# Antibody Fv variants against a Pseudomonas DUF3892 domain-containing protein

Target sequence: MRVKRTLETDQFEAQSDLGKIYTIIEETQQTGSTSKGTTEWEDGAKSYRIVDNGYANRLSETTFHNSRTGETLIRSLRD

Starting Fv: VH: QVQLVQSGAEVKKPGASVKVSCKAFGYNFLISVMHWVRQAPGQGLEWVGWIVIIDGETNYAQKFQGRVTMTRDTSISTAYMELSRLRSDDTAVYYCARLGSGAPGLSIWGQGTMVTVSS VL: DIQMTQSPSSVSASVGDRVTIACRASESIGDLLNWYQQRPGKAPQLLIYAADNLASGVPSRFSGSGSGTDFTLTINSLQPEDFATYYCQQSDIFRSTFGGGTKLEIK

Here is the predicted structure of the unmutated complex.
């Protein structure tokens, strides 16, 4: 039996080319396969939600784009 | 003033390569994506690709895969597009263009670089 | 890749006329559609983004409409400076494509 769920797998800050700071939440789609009462989960597609501002397209490891606002976003590094 | 200034016109023979430069002024070059668009004489606009400036990641139109290379030098705020194995139908004006700040779309364009490929 | 089809390829009109230019996408693109104006010998200029939003400094006689696959650019009360070529663009950041253009000529 196959089931699906979406997990929030990361959260980080990103700075836009206009200087605004956004919080981005990485959402990972998972597919579970159930066999003999055990469910094993595999990661699938990722999406990037901008808190209160729709979704971003990931262009690279560091860089995202908000197609609704035209902003380029750079992921902030954590200490 | 935000602007993009491109290198001068080039005349090349078939089989050669050309490298066009695009120098950016008046905005944060590192937090930007540069597009390249070409226009053959009397023809429409044709998207070539883009480059993410901070890390150099590129995305090319399928027509140009294997022949185009986009690079940048962040120390001089300059993006480059190199097209190899030139043929006569690569004759065009080549534009650099930047995604607008606060609005989607290519709002800032360079002046264009004419590349002529003839034997 | 998504195909963008513009019609007509050219149109003749007089100053003061209302002109409508169409753009059709081969599959739904939501509202991710931009319009550009290009005067002879000049780089293109952004007119409309996200189907119906005027870019900064664009006169209000320009308007855009549509969603999904069918889009229009309308110019009310045509002015002499509006004689140019107009391009639509599917604005998905991953694979951008332009329409073939519509040349607006003086009658």
């Amino acid at each position: 039996m196959r089931v699906k769920r979406t997990l929030e797998t990361d959260q980080f800050e990103a700075q836009s080319d206009l200087g605004k700071i956004y919080t981005i939440i990485e959402e990972t789609q998972q597919t579970g396969s159930t066999s003999k009462g055990t469910t094993e989960w595999e990661d699938g597609a990722k999406s990037y939600r901008i808190v209160d501002n729709g979704y971003a397209n990931r262009l690279s490891e560091t860089t995202f784009h908000n197609s609704r606002t035209g902003e380029t976003l750079i992921r902030s590094l954590r200490d | 003033q935000v602007q993009l200034v491109q290198s001068g016109a080039e005349v090349k023979k078939p089989g050669a390569s050309v490298k066009v430069s695009c120098k950016a002024f008046g905005y944060n070059f590192l937090i930007s994506v540069m597009h390249w668009v070409r226009q053959a004489p009397g023809q429409g606009l044709e998207w070539v690709g883009w480059i993410v400036i901070i890390d150099g990641e590129t995305n090319y139109a399928q027509k140009f895969q294997g022949r185009v290379t986009m690079t940048r030098d962040t120390s001089i705020s300059t993006a480059y597009m190199e097209l190899s194995r030139l043929r006569s139908d690569d004759t065009a004006v080549y534009y650099c263009a930047r995604l607008g700040s606060g609005a989607p779309g290519l709002s800032i364009w360079g002046q264009g670089t004419m590349v002529t490929v003839s034997s | 890749d998504i195909q963008m089809t513009q019609s007509p390829s050219s149109v003749s009109a007089s100053v003061g006329d209302r002109v409508t230019i169409a753009c059709r996408a081969s599959e739904s693109i939501g509202d991710l559609l931009n319009w550009y104006q290009q005067r002879p010998g000049k780089a293109p200029q952004l007119l409309i983004y996200a189907a119906d939003n005027l870019a900064s400094g664009v006169p209000s006689r320009f308007s855009g409409s549509g969603s999904g696959t069918d889009f229009t650019l309308t110019i009310n009360s045509l002015q002499p400076e509006d004689f140019a070529t107009y391009y639509c663009q599917q604005s998905d950041i991953f694979r951008s494509t332009f329409g073939g253009g519509t040349k607006l000529e003086i009658k």

The target was a DUF3892 domain-containing protein from Pseudomonas, and the sequence shown may be one domain of it. The modelled site covered strand and loop residues from Asn57 to Ile74, plus a separate loop carrying Asp17 and Leu18. It mixed hydrophobic side chains, such as Leu59 and Ile74, with serines, threonines and charged groups. Numbering is sequential along each chain and follows no antibody scheme.

All structures and effects on binding were computational predictions, not measurements. Each mutant was compared with the parent sequence, meaning the best design up to that point.

## The light-chain loops and the tip of CDR-H3

Light-chain I93S was predicted to compromise binding and was not kept. Ile93, in CDR-L3, had rested against target Asn57, Leu59 and His65, whereas the serine mutant could not be placed on the target with confidence. A small polar side chain probably covered this partly hydrophobic strand surface less well.

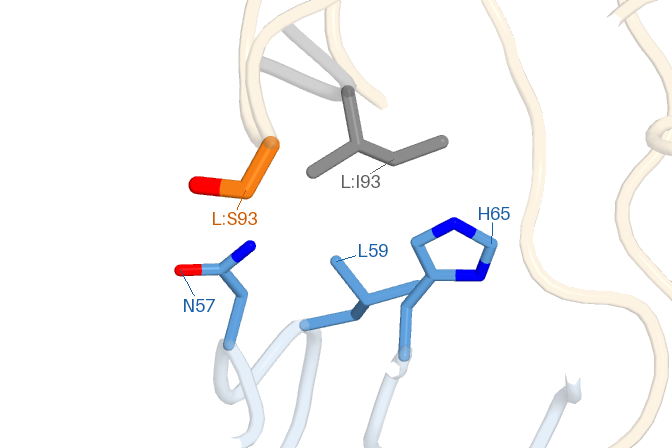
Light-chain I93S laid onto the parent's pose, with the old side chain gray, the new one orange, and target Asn57, Leu59 and His65 blue. Dashes in these pictures mark polar contacts in a single prediction; only those that persist from model to model count as bonds in the text.

In the light-chain A50Q mutant, predicted recognition of the target was about equal to that of the parent sequence, so alanine stayed. Ala50, in CDR-L2, had made no consistent contact. Glutamine reached far enough to hydrogen-bond to the backbone of target Ser67, but heavy-chain Pro104 lost its contact with target Thr69. The gain and the loss may have offset each other.

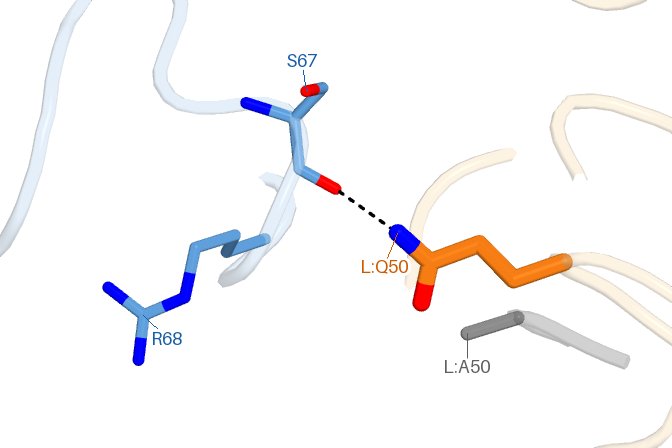
Light-chain A50Q with target Ser67 and Arg68.

Per the model, heavy-chain G102V probably impaired recognition of the target, and it was dropped. Gly102, in CDR-H3, had only grazed target Leu18 and Thr69, yet with valine no reliable pose emerged. Valine branches right beside the backbone and may have restricted the shapes the loop could adopt.

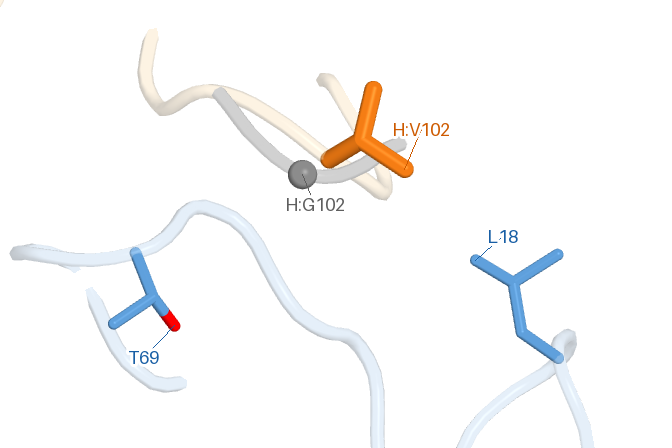
Heavy-chain G102V with target Leu18 and Thr69.

In this model, light-chain L32E appeared to leave the Fv better at binding the target, and it entered the parent sequence. Leu32, in CDR-L1, had lain against target Ser67, which glutamate only brushed. The contacts did not explain the gain, though an acidic side chain may have suited this polar target loop, which includes Arg68, better than leucine did.

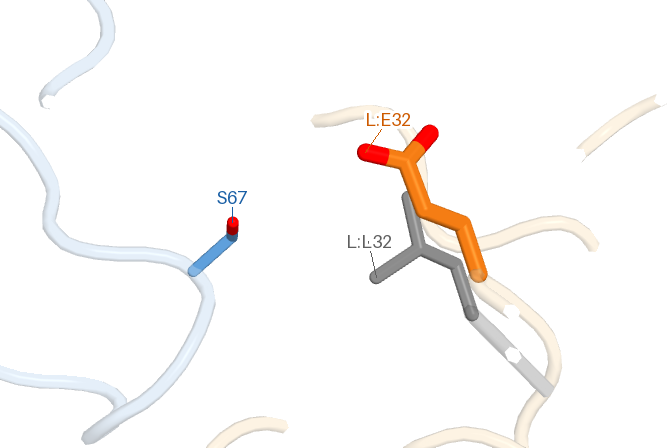
Light-chain L32E with target Ser67.

## CDR-H1 and CDR-H2

Heavy-chain I31L was predicted to compromise binding severely and was rejected. Ile31, in CDR-H1, had sat against target Asp17, Thr72 and Ile74, while the leucine mutant had no dependable placement. The two side chains match in size and are both hydrophobic but branch at different atoms, which suggested that shape mattered here.

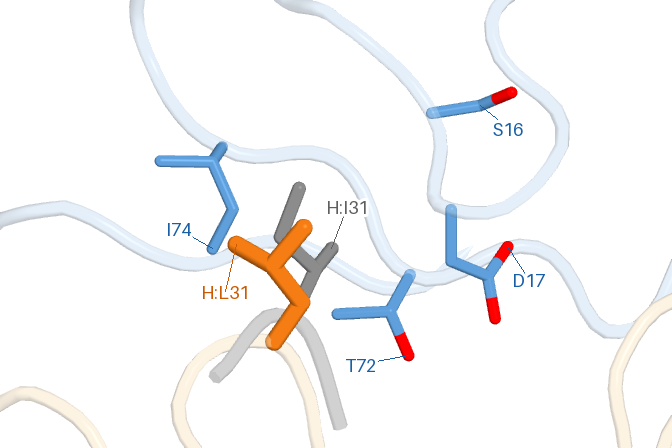
Heavy-chain I31L with target Ser16, Asp17, Thr72 and Ile74.

In the heavy-chain I31H mutant, modelled recognition was improved over the parent sequence, and the edit was carried forward. Histidine kept the contacts with target Asp17, Thr72 and Ile74 and extended them to Gln15 and Ser16. It also hydrogen-bonded to the target backbone at Gln15, Asp17 and Thr72. A flat ring with polar nitrogens plausibly suited a spot where accessible backbone lay beside a hydrophobic side chain.

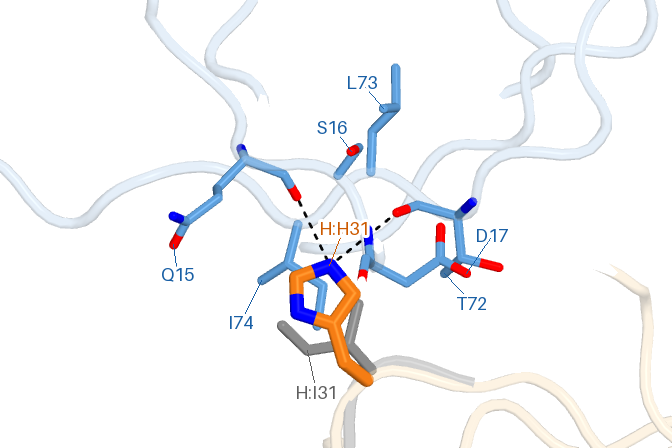
Heavy-chain I31H with target Gln15, Ser16, Asp17, Thr72, Leu73 and Ile74.

Per the model, heavy-chain D55S probably impaired recognition by a wide margin, so aspartate stayed. Asp55, in CDR-H2, had hydrogen-bonded to target Ser60 and Thr62, and the mutant gave no trustworthy complex. Serine can form hydrogen bonds too, but it is shorter and uncharged, and likely could not stand in for the carboxylate.

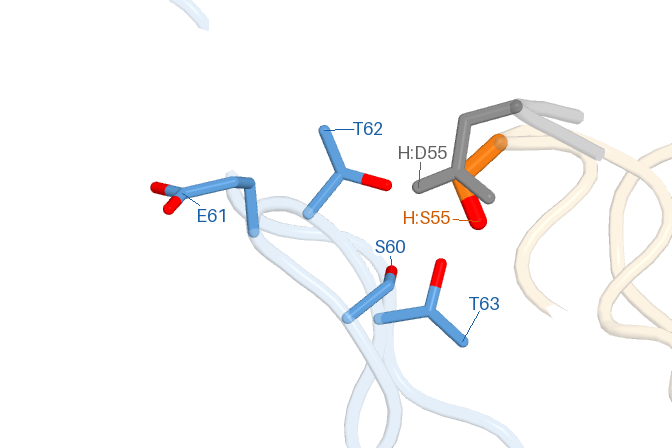
Heavy-chain D55S laid onto the parent's pose, with target Ser60, Glu61, Thr62 and Thr63.

In this model, heavy-chain H31F appeared to leave the Fv worse at binding, and histidine was retained. Phenylalanine still touched target Gln15, Ser16, Asp17 and Ile74, but the backbone hydrogen bonds and the contact with target Thr72 were gone. Its ring has no polar atoms, which may account for the deficit against this parent sequence.

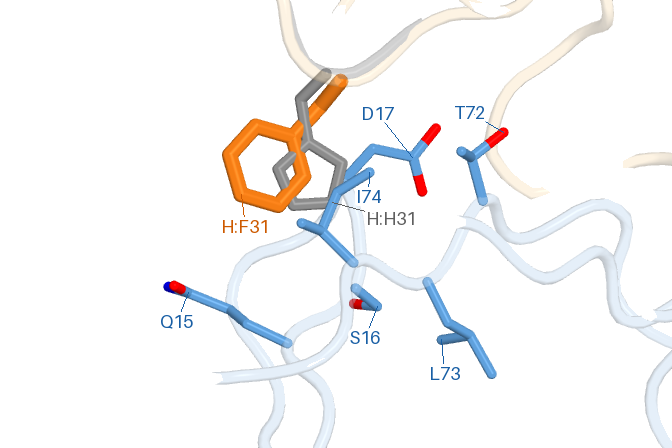
Heavy-chain H31F with target Gln15, Ser16, Asp17, Thr72, Leu73 and Ile74.

Heavy-chain D55I was computed to weaken binding greatly and was discarded. Isoleucine's side chain could not reproduce aspartate's hydrogen bonds to target Ser60 and Thr62, and the pose became uncertain. With both a small polar and a hydrophobic replacement faring badly, the carboxylate itself seemed to be what this hydroxyl-rich patch favored.

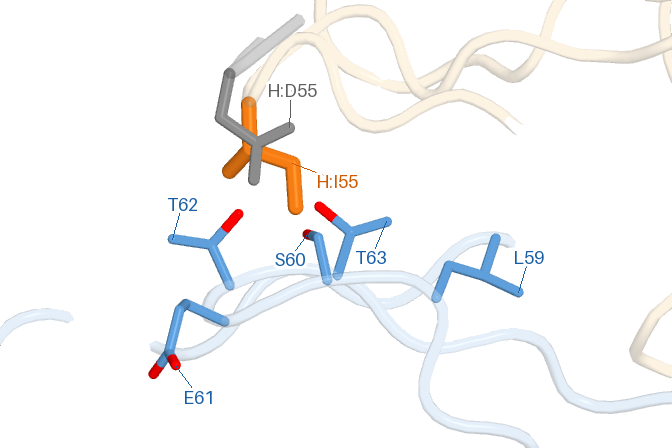
Heavy-chain D55I laid onto the parent's pose, with target Leu59 through Thr63.

## The target's strand face and Asp17 loop

In the light-chain I93M mutant, predicted recognition was poorer than in the parent sequence, which kept isoleucine. Methionine held none of isoleucine's contacts with target Asn57, Leu59 and His65 consistently, and neighboring light-chain Phe94 lost touch with target Asn57. Taken with the serine result, this suggested that the position needed a compact, branched shape as well as hydrophobicity.

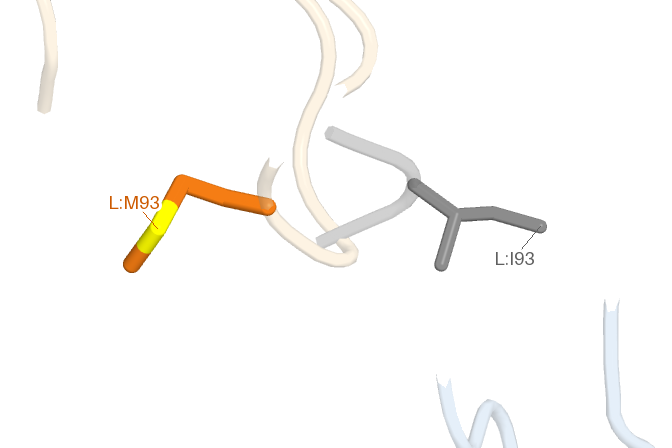
Light-chain I93M with the parent laid onto the mutant's pose, where no target residue was close enough to draw.

Per the model, heavy-chain L99I probably enhanced recognition of the target, and it joined the parent sequence. Leu99, in CDR-H3, had leaned on target His65. Isoleucine kept that contact and also reached target Gly70, which heavy-chain Pro104 ceased to touch. Moving the branch point toward the backbone may have seated the loop more snugly without changing its chemistry.

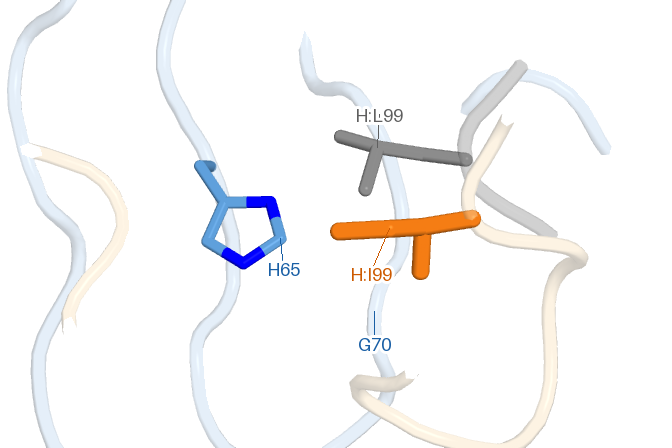
Heavy-chain L99I with target His65 and Gly70.

In this model, heavy-chain S101A appeared to leave the Fv no better or worse at binding, and it was not adopted. Ser101, in CDR-H3, had hydrogen-bonded to target Asp17 and touched target Leu18, while alanine made no lasting contact. Those interactions apparently contributed little, perhaps because a serine hydroxyl can bond about as well to water.

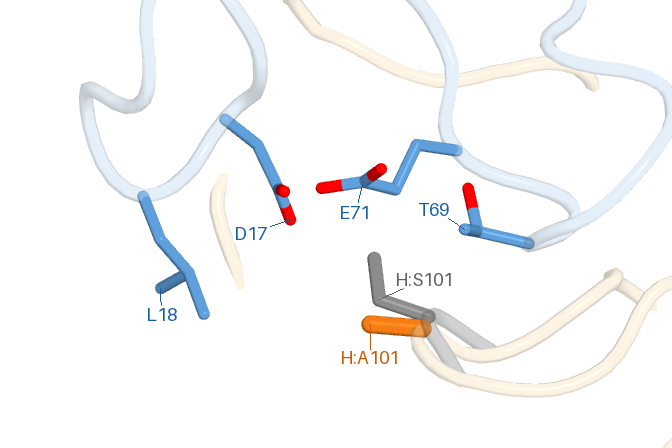
Heavy-chain S101A with target Asp17, Leu18, Thr69 and Glu71.

Heavy-chain V52M was predicted to compromise binding sharply, so valine remained. Val52, in CDR-H2, had nestled against target Leu59 and Thr63, and no convincing pose was found with methionine. Heavy-chain Trp50 also bore on target Leu59, so there may have been no room for a longer side chain.

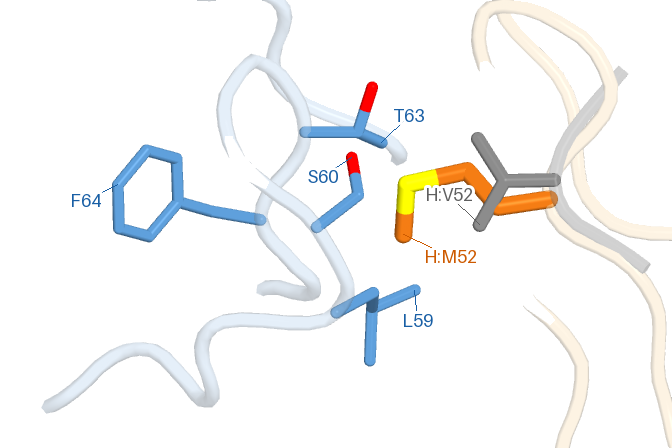
Heavy-chain V52M laid onto the parent's pose, with target Leu59, Ser60, Thr63 and Phe64.

When heavy-chain H31F was made again, now alongside heavy-chain Ile99, predicted recognition was about equal to that of the parent sequence, and histidine stayed. In this parent, His31 touched only target Asp17 and Ile74 and lacked its earlier backbone hydrogen bonds. Phenylalanine touched the same residues plus target Gln15 and Ser16. Histidine's earlier advantage may thus have rested on bonds that depended on the rest of the interface.

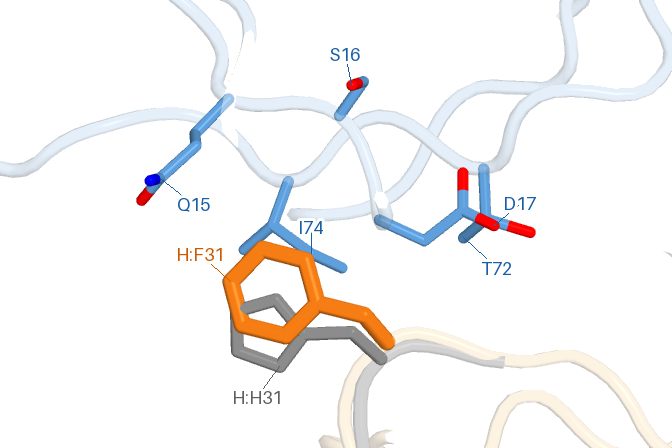
Heavy-chain H31F with target Gln15, Ser16, Asp17, Thr72 and Ile74.

## CDR-H3 against target His65 to Gly70

Per the model, heavy-chain I99K probably impaired recognition severely, and it was rejected. Lysine contacted target His65 and Gly70, as isoleucine had. Elsewhere, heavy-chain His31 gained a contact with target Gln15, and heavy-chain Pro104 lost one with target Arg68. These modest shifts hardly explained so large a drop. A likelier cause was the cost of partly burying a positive charge where leucine and isoleucine had both fitted.

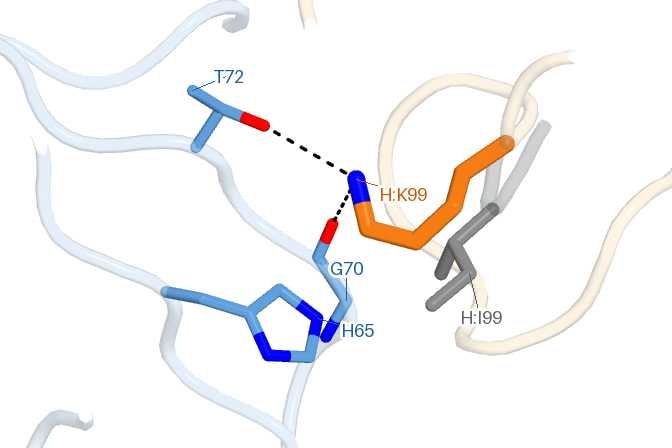
Heavy-chain I99K with target His65, Gly70 and Thr72.

In this model, heavy-chain P104Y appeared to leave the Fv far worse at binding, and proline was kept. Pro104 had lain against target Ser67 and Arg68, but the tyrosine mutant could not be positioned reliably. The edit both freed the backbone from proline's constraint and added a bulky ring, and either change could have disturbed CDR-H3.

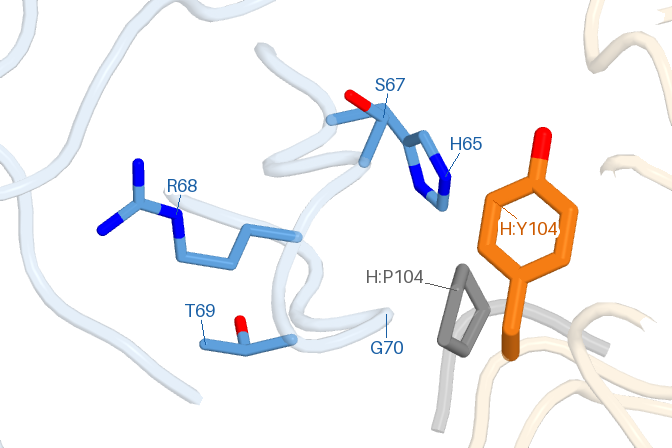
Heavy-chain P104Y with target His65, Ser67, Arg68, Thr69 and Gly70.

Heavy-chain G102E was predicted to be roughly neutral and was not carried forward. In this parent sequence, Gly102 formed a backbone-to-backbone hydrogen bond with target Thr69. Glutamate only skimmed that residue, and heavy-chain Arg98 lost its salt bridge to target Asp17. The contacts did not show why these losses cost so little. Glycine was evidently replaceable, so valine's branching may have been the earlier problem, although the two edits were made in different parents.

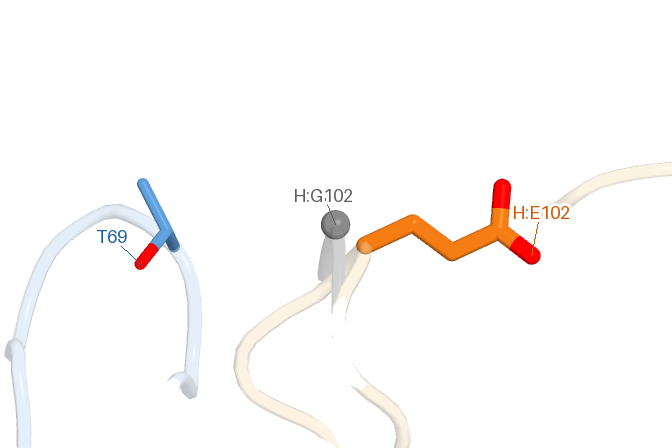
Heavy-chain G102E with target Thr69.

## The whole interface

The best design of the series combined light-chain L32E with heavy-chain I31H/L99I. Its predicted binding was far better than that of the starting Fv, and its interface was modelled with moderate confidence.

Final Fv: VH: QVQLVQSGAEVKKPGASVKVSCKAFGYNFLHSVMHWVRQAPGQGLEWVGWIVIIDGETNYAQKFQGRVTMTRDTSISTAYMELSRLRSDDTAVYYCARIGSGAPGLSIWGQGTMVTVSS VL: DIQMTQSPSSVSASVGDRVTIACRASESIGDELNWYQQRPGKAPQLLIYAADNLASGVPSRFSGSGSGTDFTLTINSLQPEDFATYYCQQSDIFRSTFGGGTKLEIK

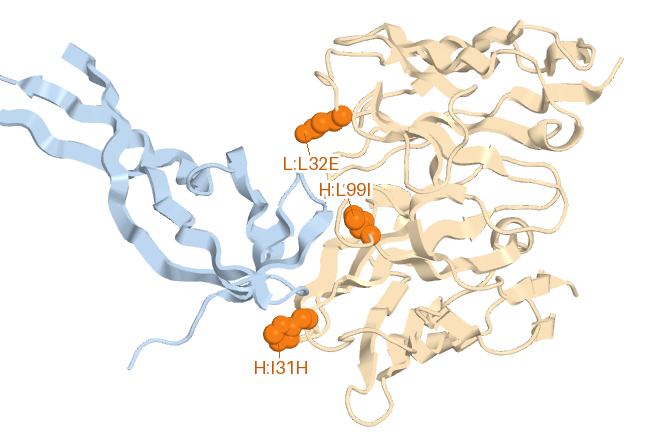
The final complex, with the target pale blue, the Fv pale orange and the side chains that differ from the start as orange spheres.

On the target's strand face, the predictions favored closely fitting, branched hydrophobic side chains: heavy-chain Val52 on target Leu59 and Thr63, heavy-chain Ile99 on target His65 and Gly70, and light-chain Ile93 on target Asn57, Leu59 and His65. Heavy-chain Trp50 and light-chain Phe94 also covered target Leu59 but were never varied.

Around that core, they favored heavy-chain Asp55 for hydrogen bonds to target Ser60 and Thr62, heavy-chain Pro104 against target Ser67 and Arg68, and glutamate over leucine at light-chain position 32. At heavy-chain position 31, facing target Asp17 and Ile74, they favored histidine, with phenylalanine comparable once heavy-chain Ile99 was present. Light-chain A50Q, heavy-chain S101A and heavy-chain G102E each made little difference.

In the heavy chain, the predictions weighed most strongly against leucine at 31, the longer methionine at 52, loss of the carboxylate at 55, the charged lysine at 99 and the bulky tyrosine at 104. They also disfavored valine at heavy-chain position 102, and serine or methionine at light-chain position 93.